The target is the RGS domain of mouse Regulator of G-protein signaling 22.

Target sequence: AFRKALLNPVIARQFQRFVALKGDLLENGVLFWQEVQKFKDLCHSHCDESIIHKKITTIINCFINSYIPPALQIDIPVEQAQKILEHRKELGPYVFREAQMTIFGVLFKFWPQFCEFRKNLTDEK

Starting minibinder sequence: PSEAERRRGARRRVRRALRRAAPAAVRYLAAGDDDSDADINDIQTVILIFEIILHDGAEFITPAEQREARRQLRALQRLLRRLRRAR

Structure prediction before any mutation:
């Protein structure tokens, strides 16, 4: 259910707004997860290698390398960030797998609370 | 992070959320029943944000802001019900 929610643009936007109030980096985590999903889809679509490389670079510059604007920092272990940077020239769909799983786990902790708030919206009928 | 740092962060997030949600509420209430189905989802999002602010963030906004937020929340809920009936 949570995975499907993150793939649904309406629910994911509501969840992003919800977690933005719960912590500074949590809304960035939603964006990262979604961009990694798009990246994996791109890899499986027989897309040109230059396009895949550009997407990896964009994800790294946006979410992993906070030195280069627009740095949307995410909260992952430094070891995971280092592995991504070491493998940045590889064009496999799994370069962000560990980080995506870490972020998914962090965000999932807020899913029950979010469901409670969404239930109140629909129960206002 | 220290207690003071956590409180400063929470205050900043609540203040930012209110600055986003309040103008959106004004726009939707002014437009009224003319909104599309896409506006229904946006209205739900604004309602959700007001509920979170009032439930968890009330200490970071003034009593006047709380009263206005509650008023706008109720008005948005009424608008949402009207729009759902019109479908």
């Amino acid at each position: 259910a949570f995975r499907k929610a993150l793939l649904n643009p309406v629910i994911a936007r509501q969840f992003q707004r919800f977690v933005a109030l719960k912590g500074d980096l949590l809304e960035n985590g939603v964006l990262f997860w979604q961009e990694v999903q798009k990246f994996k889809d791109l890899c499986h679509s027989h897309c040109d290698e230059s396009i895949i490389h550009k997407k990896i670079t964009t994800i790294i510059n946006c979410f992993i390398n906070s030195y280069i604007p627009p740095a949307l920092q995410i909260d992952i272990p430094v070891e995971q960030a280092q592995k991504i940077l070491e493998h940045r020239k590889e064009l496999g769909p799994y370069v962000f797998r560990e980080a995506q799983m870490t972020i998914f786990g962090v965000l999932f902790k807020f899913w029950p609370q979010f469901c409670e708030f969404r239930k109140n919206l629909t129960d206002e009928k | 992070p220290s207690e003071a740092e956590r409180r400063r962060g929470a205050r900043r997030r609540v203040r930012r959320a209110l600055r986003r949600a309040a103008p959106a509420a004004v726009r939707y209430l002014a437009a009224g029943d003319d909104d599309s189905d896409a506006d229904i989802n946006d209205i739900q999002t604004v309602i959700l944000i007001f509920e979170i602010i009032l439930h968890d963030g009330a200490e970071f906004i003034t009593p006047a802001e709380q009263r206005e937020a509650r008023r706008q929340l109720r008005a948005l809920q009424r608008l949402l019900r009207r729009l759902r009936r019109a479908r």

All structures and outcomes described here are computed predictions, and none has been checked by measurement.

The first mutant has methionine in place of Glu51, in the binder's second helix. Its predicted grip on the target is tighter than that of the starting design. The glutamate rests against target Phe117, and methionine keeps that contact while also reaching target Asn120 and Leu121. Binder Gln44 and Gln77 gain hydrogen bonds to target Gln14 and the Leu121 backbone, respectively. A flexible, nonpolar side chain probably suits this greasy patch better than a charged one. The mutant becomes the template, the best design so far, on which further changes are made.

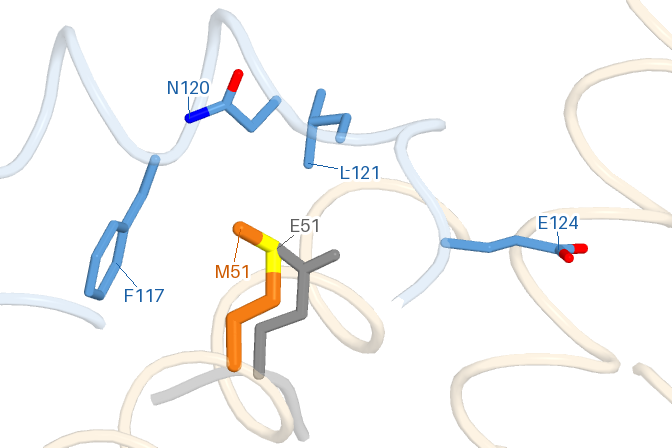
Methionine in place of Glu51 beside target Phe117, Asn120 and Leu121, with the old side chain in gray, the new one in orange and target residues in blue. These views use one predicted model apiece and draw its polar contacts as dashes; a bond that most other predictions lack is treated as absent in the text.

The next mutant has leucine in place of Asn41 in the second helix and methionine in place of Arg74 in the third. Its affinity is estimated to be far lower than the template's. Leucine lies against target Val10, as asparagine does, and its backbone forms a hydrogen bond to target Gln14. Position 74 has no lasting contact before or after. Elsewhere, binder Gln44 and Gln77 lose their newly gained hydrogen bonds, and Met51 parts from target Leu121. These losses may explain the drop, but neither change is tested alone. Neither is kept.

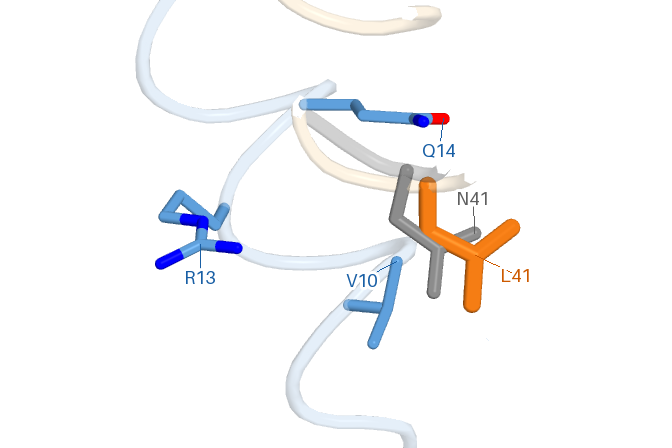
Leucine in place of Asn41, with target Val10, Arg13 and Gln14.

Tryptophan in place of Gln44, in the second helix, comes with lysine in place of Gln77, in the third. This sequence is predicted to bind much more loosely. In the template, Gln44 hydrogen-bonds to target Gln14, and Gln77 to the backbone of target Leu121 and Asp123. Tryptophan leans on target Gln14, Arg118 and Leu121 without that hydrogen bond, while lysine only grazes Leu121. Binder Thr45, Ile49 and Leu80 also lose contacts. Missing hydrogen bonds and added bulk could both contribute, and the template stands.

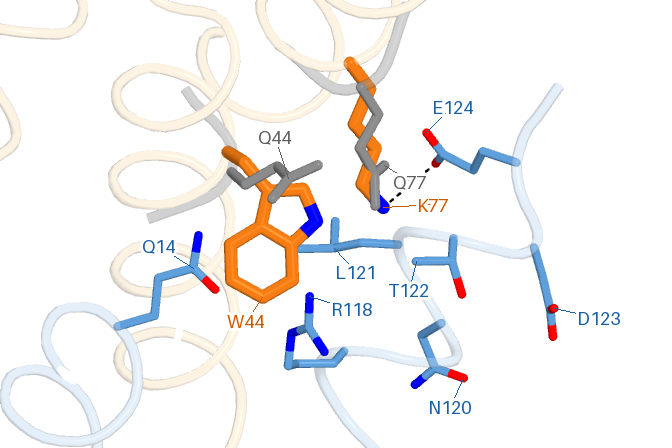
Tryptophan in place of Gln44 and lysine in place of Gln77, with target Gln14, Arg118, Leu121 and Asp123.

Proline goes in place of Leu48, in the middle of the second helix. The computed consequence for complex formation is a large loss. Leucine sits among target Gln14, Phe114, Phe117 and Leu121, whereas the proline mutant cannot be placed on the target with any confidence. Proline lacks the amide hydrogen that a helix needs, so it probably distorts the main binding helix as well as removing a central hydrophobic contact. The change is discarded.

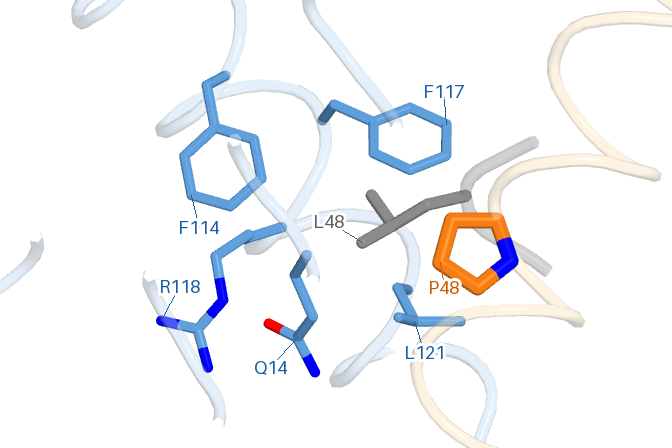
Proline in place of Leu48, with target Gln14, Phe114, Phe117 and Leu121.

With tyrosine in place of Arg13, in the binder's first helix, interaction with the target is expected to be strongly disfavored. The arginine forms a salt bridge with target Asp24, hydrogen-bonds to the Leu21 backbone and lies along Leu21 and Gly23. Tyrosine instead bonds to the backbone of target Arg17 and touches Ala20 and Leu21. Binder Arg12 loses its own salt bridge to Asp24 too. New contacts elsewhere apparently cannot make up for leaving this acidic residue without its partners, and the template keeps Arg13.

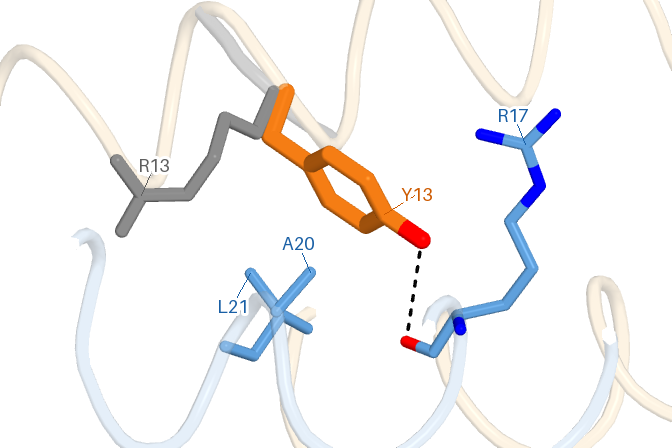
Tyrosine in place of binder Arg13 near target Arg17, Ala20 and Leu21, with the old binder laid onto the new pose.

A mutant with aspartate in place of Ile49, in the second helix, is set against the template, and its modelled binding is about the same. Isoleucine makes nonpolar contact with target Arg17 and Leu21, and aspartate trades this for a salt bridge to Arg17. The two kinds of interaction seem to be of similar worth here, plausibly because arginine offers both a hydrocarbon stem and a charged tip. Ile49 stays.

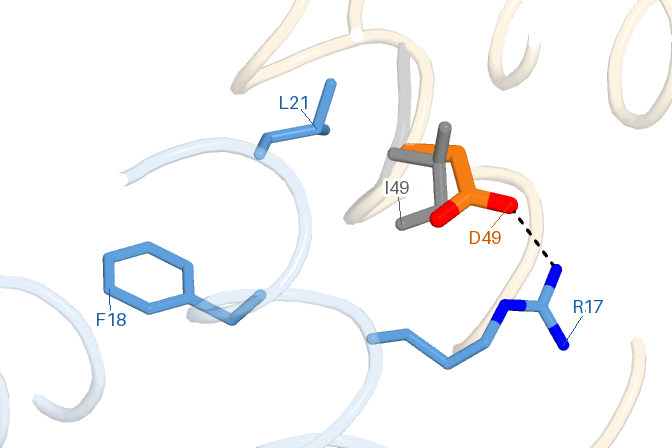
Aspartate in place of Ile49, with target Arg17, Phe18 and Leu21.

Isoleucine in place of Leu48 is paired with leucine in place of Arg84, in the third helix. The mutant's predicted grip is tighter than the template's. Residue 48 keeps target Gln14 and Leu121 but exchanges Phe114 and Phe117 for Phe18. Residue 84 only brushes target Thr122 in either form. Binder His55 gains a hydrogen bond to target Gln113, binder Gln77 moves a hydrogen bond from the backbone of target Leu121 to that of Asn120, and nearby nonpolar contacts are both gained and lost. The branched isoleucine may reseat the helix, but the credit cannot be divided between the changes. Both enter the template.

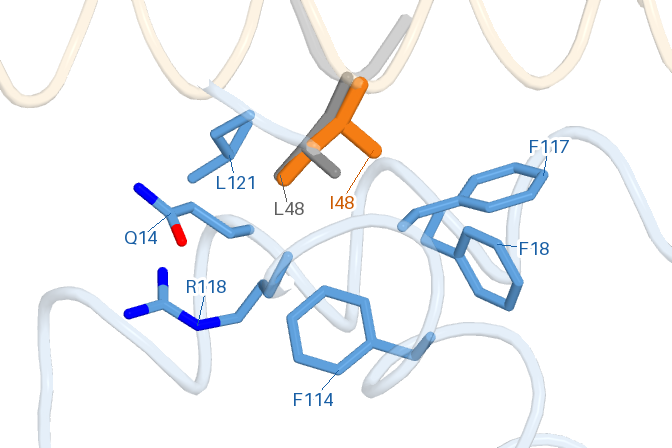
Isoleucine in place of Leu48, with target Gln14, Phe18, Phe114, Phe117 and Leu121.

The next mutant has leucine in place of Tyr28, in the first helix, and leucine back in place of Ile48. Its affinity is estimated to be close to the template's. Position 28 makes no persistent contact with either side chain. Leu48 returns to target Phe114 and Phe117 and leaves Phe18 and Leu121, and the bond from binder His55 to target Gln113 disappears. The even result cautions against crediting the previous gain to isoleucine alone, although the change at 28 clouds the comparison. The template retains Tyr28 and Ile48.

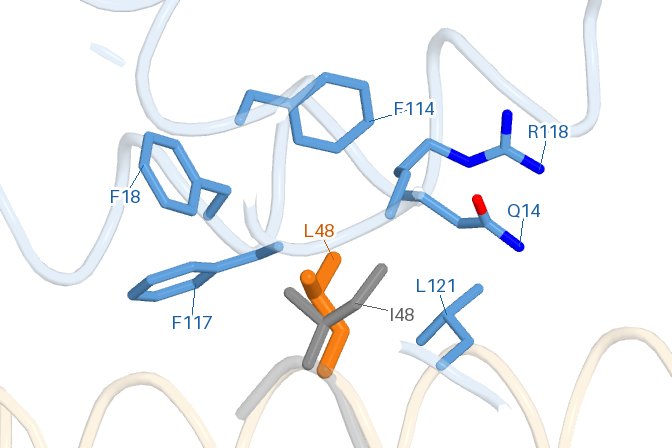
Leucine in place of Ile48, with target Gln14, Phe18, Phe114, Phe117 and Leu121.

The sequence containing alanine in place of Ile52, in the second helix, is predicted to bind more tightly. Isoleucine touches target Phe18, Leu21 and Phe117, while alanine reaches only Phe18. Its neighbors gain, however. Binder Ile48 gives up target Gln14 and adds Phe114 and Phe117, and binder Ile49 regains target Leu21. A smaller side chain at 52 likely lets the preceding helical turn settle into the hydrophobic patch. Ala52 is carried forward.

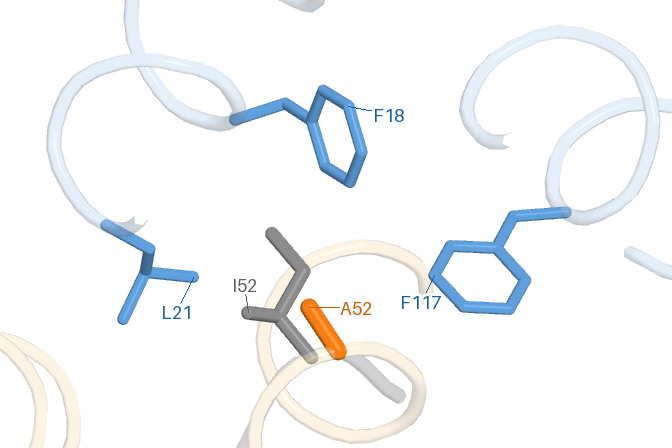
Alanine in place of Ile52, with target Phe18, Leu21 and Phe117.

Arginine goes in place of Gln77, in the third helix. This makes no clear difference to computed complex formation. Glutamine hydrogen-bonds to the backbone of target Asn120 and Asp123, and arginine to that of Asn120, Leu121 and Lys125. Meanwhile target Glu124 loses its contact with binder Arg78 and its salt bridge with binder Arg81. Gains and losses along the target's terminal loop appear to cancel, and Gln77 stays.

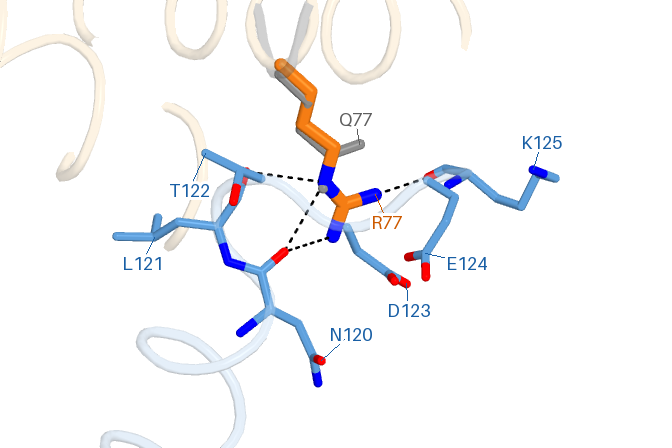
Arginine in place of Gln77, with the target stretch from Asn120 to Lys125.

With tryptophan in place of Ile47, in the second helix, interaction with the target is expected to be disfavored. Isoleucine touches only target Leu121, and the larger ring spreads over Phe117 and Asn120 as well. Binder Ile48 loses target Phe117 and Leu121, and binder Gln77 loses its bond to target Asn120, although binder Arg81 gains hydrogen bonds to the target backbone. Tryptophan seems to take surface that Ile48 uses to better effect. The template is unchanged.

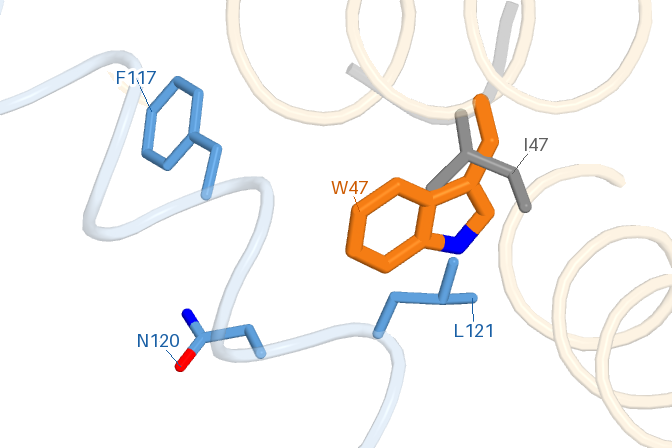
Tryptophan in place of Ile47, with target Phe117, Asn120 and Leu121.

A mutant with tryptophan in place of Ile48 is compared with the template, and its modelled binding is far inferior. Isoleucine nestles among target Phe18, Phe114, Phe117 and Leu121. With tryptophan no reliable arrangement of the complex emerges, so there are no new contacts to interpret. The ring is presumably too large for this space, and the change is dropped.

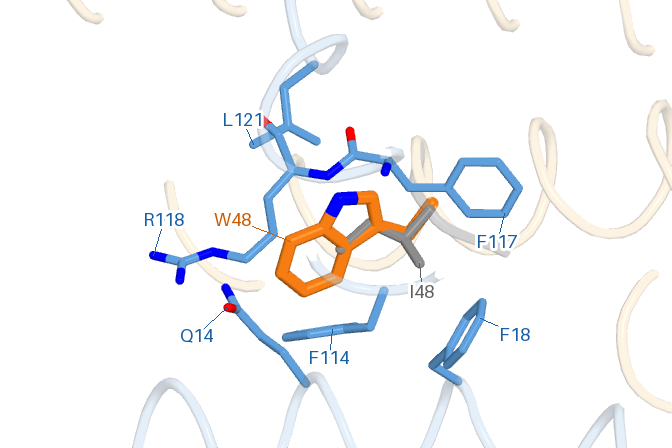
Tryptophan in place of Ile48, with target Phe18, Phe114, Phe117 and Leu121.

Another mutant has alanine in place of Ile48. Its predicted grip is much looser than the template's. The binder adopts a different pose, in which residue 48 leaves the target's phenylalanine cluster and meets target Ile68. Alanine is well suited to helices, so the likelier problem is that a methyl group is too small to anchor this one in the cluster. Ile48 stays.

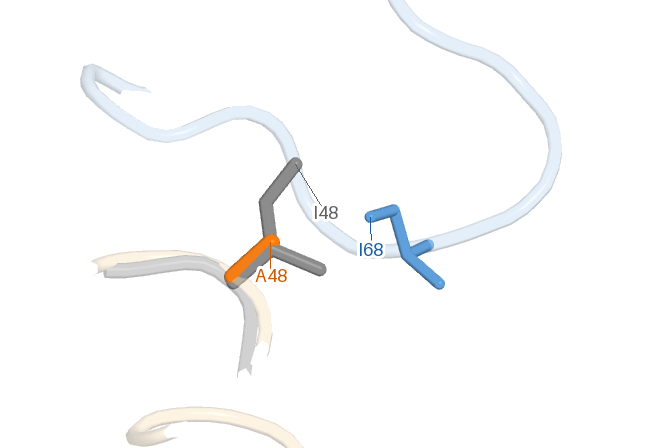
Alanine in place of Ile48 near target Ile68, with the old binder laid onto the new pose.

Valine in place of Gln44 is combined with arginine in place of Gln77. Affinity is estimated to be near that of the template. Valine touches target Gln14 and Leu121 but cannot form glutamine's hydrogen bond, and arginine bonds to the backbone of target Asn120, Leu121 and Asp123. Binder Ile48, Arg78 and Leu80 lose some contact. Since Arg77 alone is also roughly neutral, the hydrogen bond from position 44 looks dispensable in this setting. Neither change is adopted.

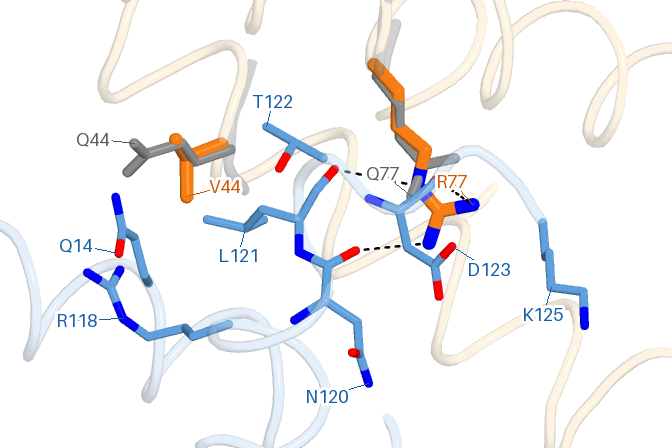
Valine in place of Gln44 and arginine in place of Gln77, with target Gln14, Asn120, Leu121 and Asp123.

The sequence containing valine in place of Ile48 is predicted to bind about as tightly as the template. Valine keeps target Phe18, Phe114 and Phe117 but no longer reaches Leu121, and binder Gln44 gains a hydrogen bond to target Arg118. A branched side chain one carbon smaller apparently still fills enough of the aromatic cluster. The template keeps isoleucine.

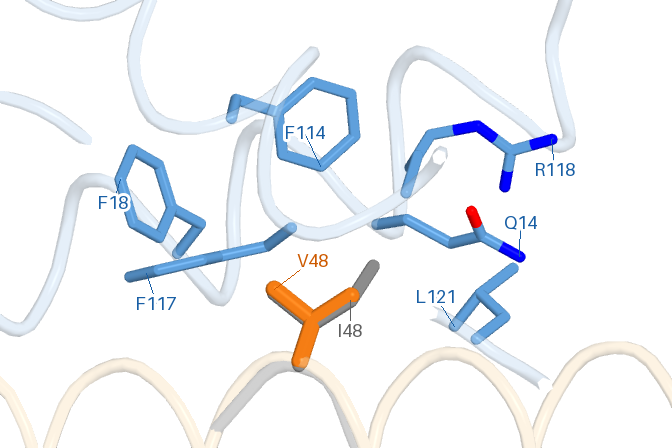
Valine in place of Ile48, with target Phe18, Phe114, Phe117 and Leu121.

In the binder's first helix, serine goes in place of Arg13 and aspartate in place of Arg20. The computed consequence for complex formation is a loss. Serine only skims target Ala20, Leu21 and Asp24, and the salt bridges from binder positions 12 and 13 to Asp24 disappear. Binder Arg20 lies close to the like charges of target Arg13 and Arg17, yet aspartate finds no steady partner there. Binder Ile48 also loses target Phe18 and Phe117. The result echoes the tyrosine mutant at 13, though the change at 20 may share the blame. Neither is kept.

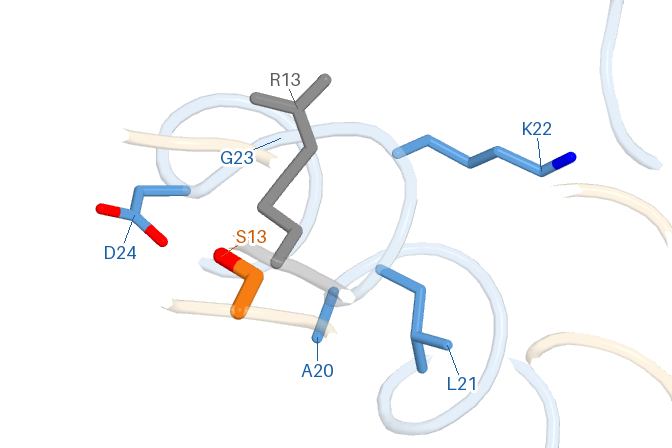
Serine in place of binder Arg13, with target Ala20, Leu21, Gly23 and Asp24.

The best design overall has isoleucine in place of Leu48, methionine in place of Glu51, alanine in place of Ile52 and leucine in place of Arg84. It is predicted to bind far better than the starting design, and its interface is modelled with confidence.

Final sequence: PSEAERRRGARRRVRRALRRAAPAAVRYLAAGDDDSDADINDIQTVIIIFMAILHDGAEFITPAEQREARRQLRALQRLLRRLLRAR

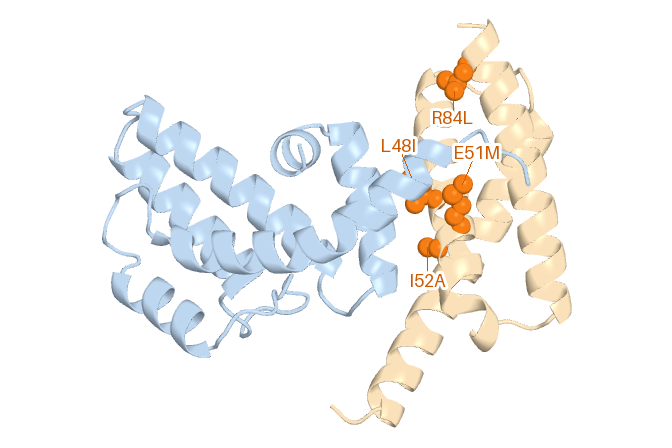
The whole final complex, with the target in pale blue, the binder in pale orange and the side chains that differ from the start as orange spheres.

The predictions favor a binder whose second helix fits closely against target Phe18, Phe114, Phe117 and Leu121. Binder position 48 is the center of that fit and needs a medium-sized aliphatic side chain: isoleucine, valine and leucine all serve, while alanine, tryptophan and proline fare very badly. Around it, methionine is preferred to glutamate at 51, alanine to isoleucine at 52, and isoleucine to tryptophan at 47. Bulk that draws residue 48 away from its partners is best avoided, even when it adds contacts of its own.

At the edges, the predictions favor keeping binder Arg13, with Arg12 beside it, paired with target Asp24. They also favor a residue at 77 that hydrogen-bonds to the backbone of the target's terminal loop, as glutamine and arginine do. Position 49 accepts isoleucine or aspartate opposite target Arg17, and position 44 accepts glutamine or, at least alongside Arg77, valine. The pairings of Trp44 with Lys77 and of Leu41 with Met74 are strongly disfavored, and the separate value of Leu84 remains unknown.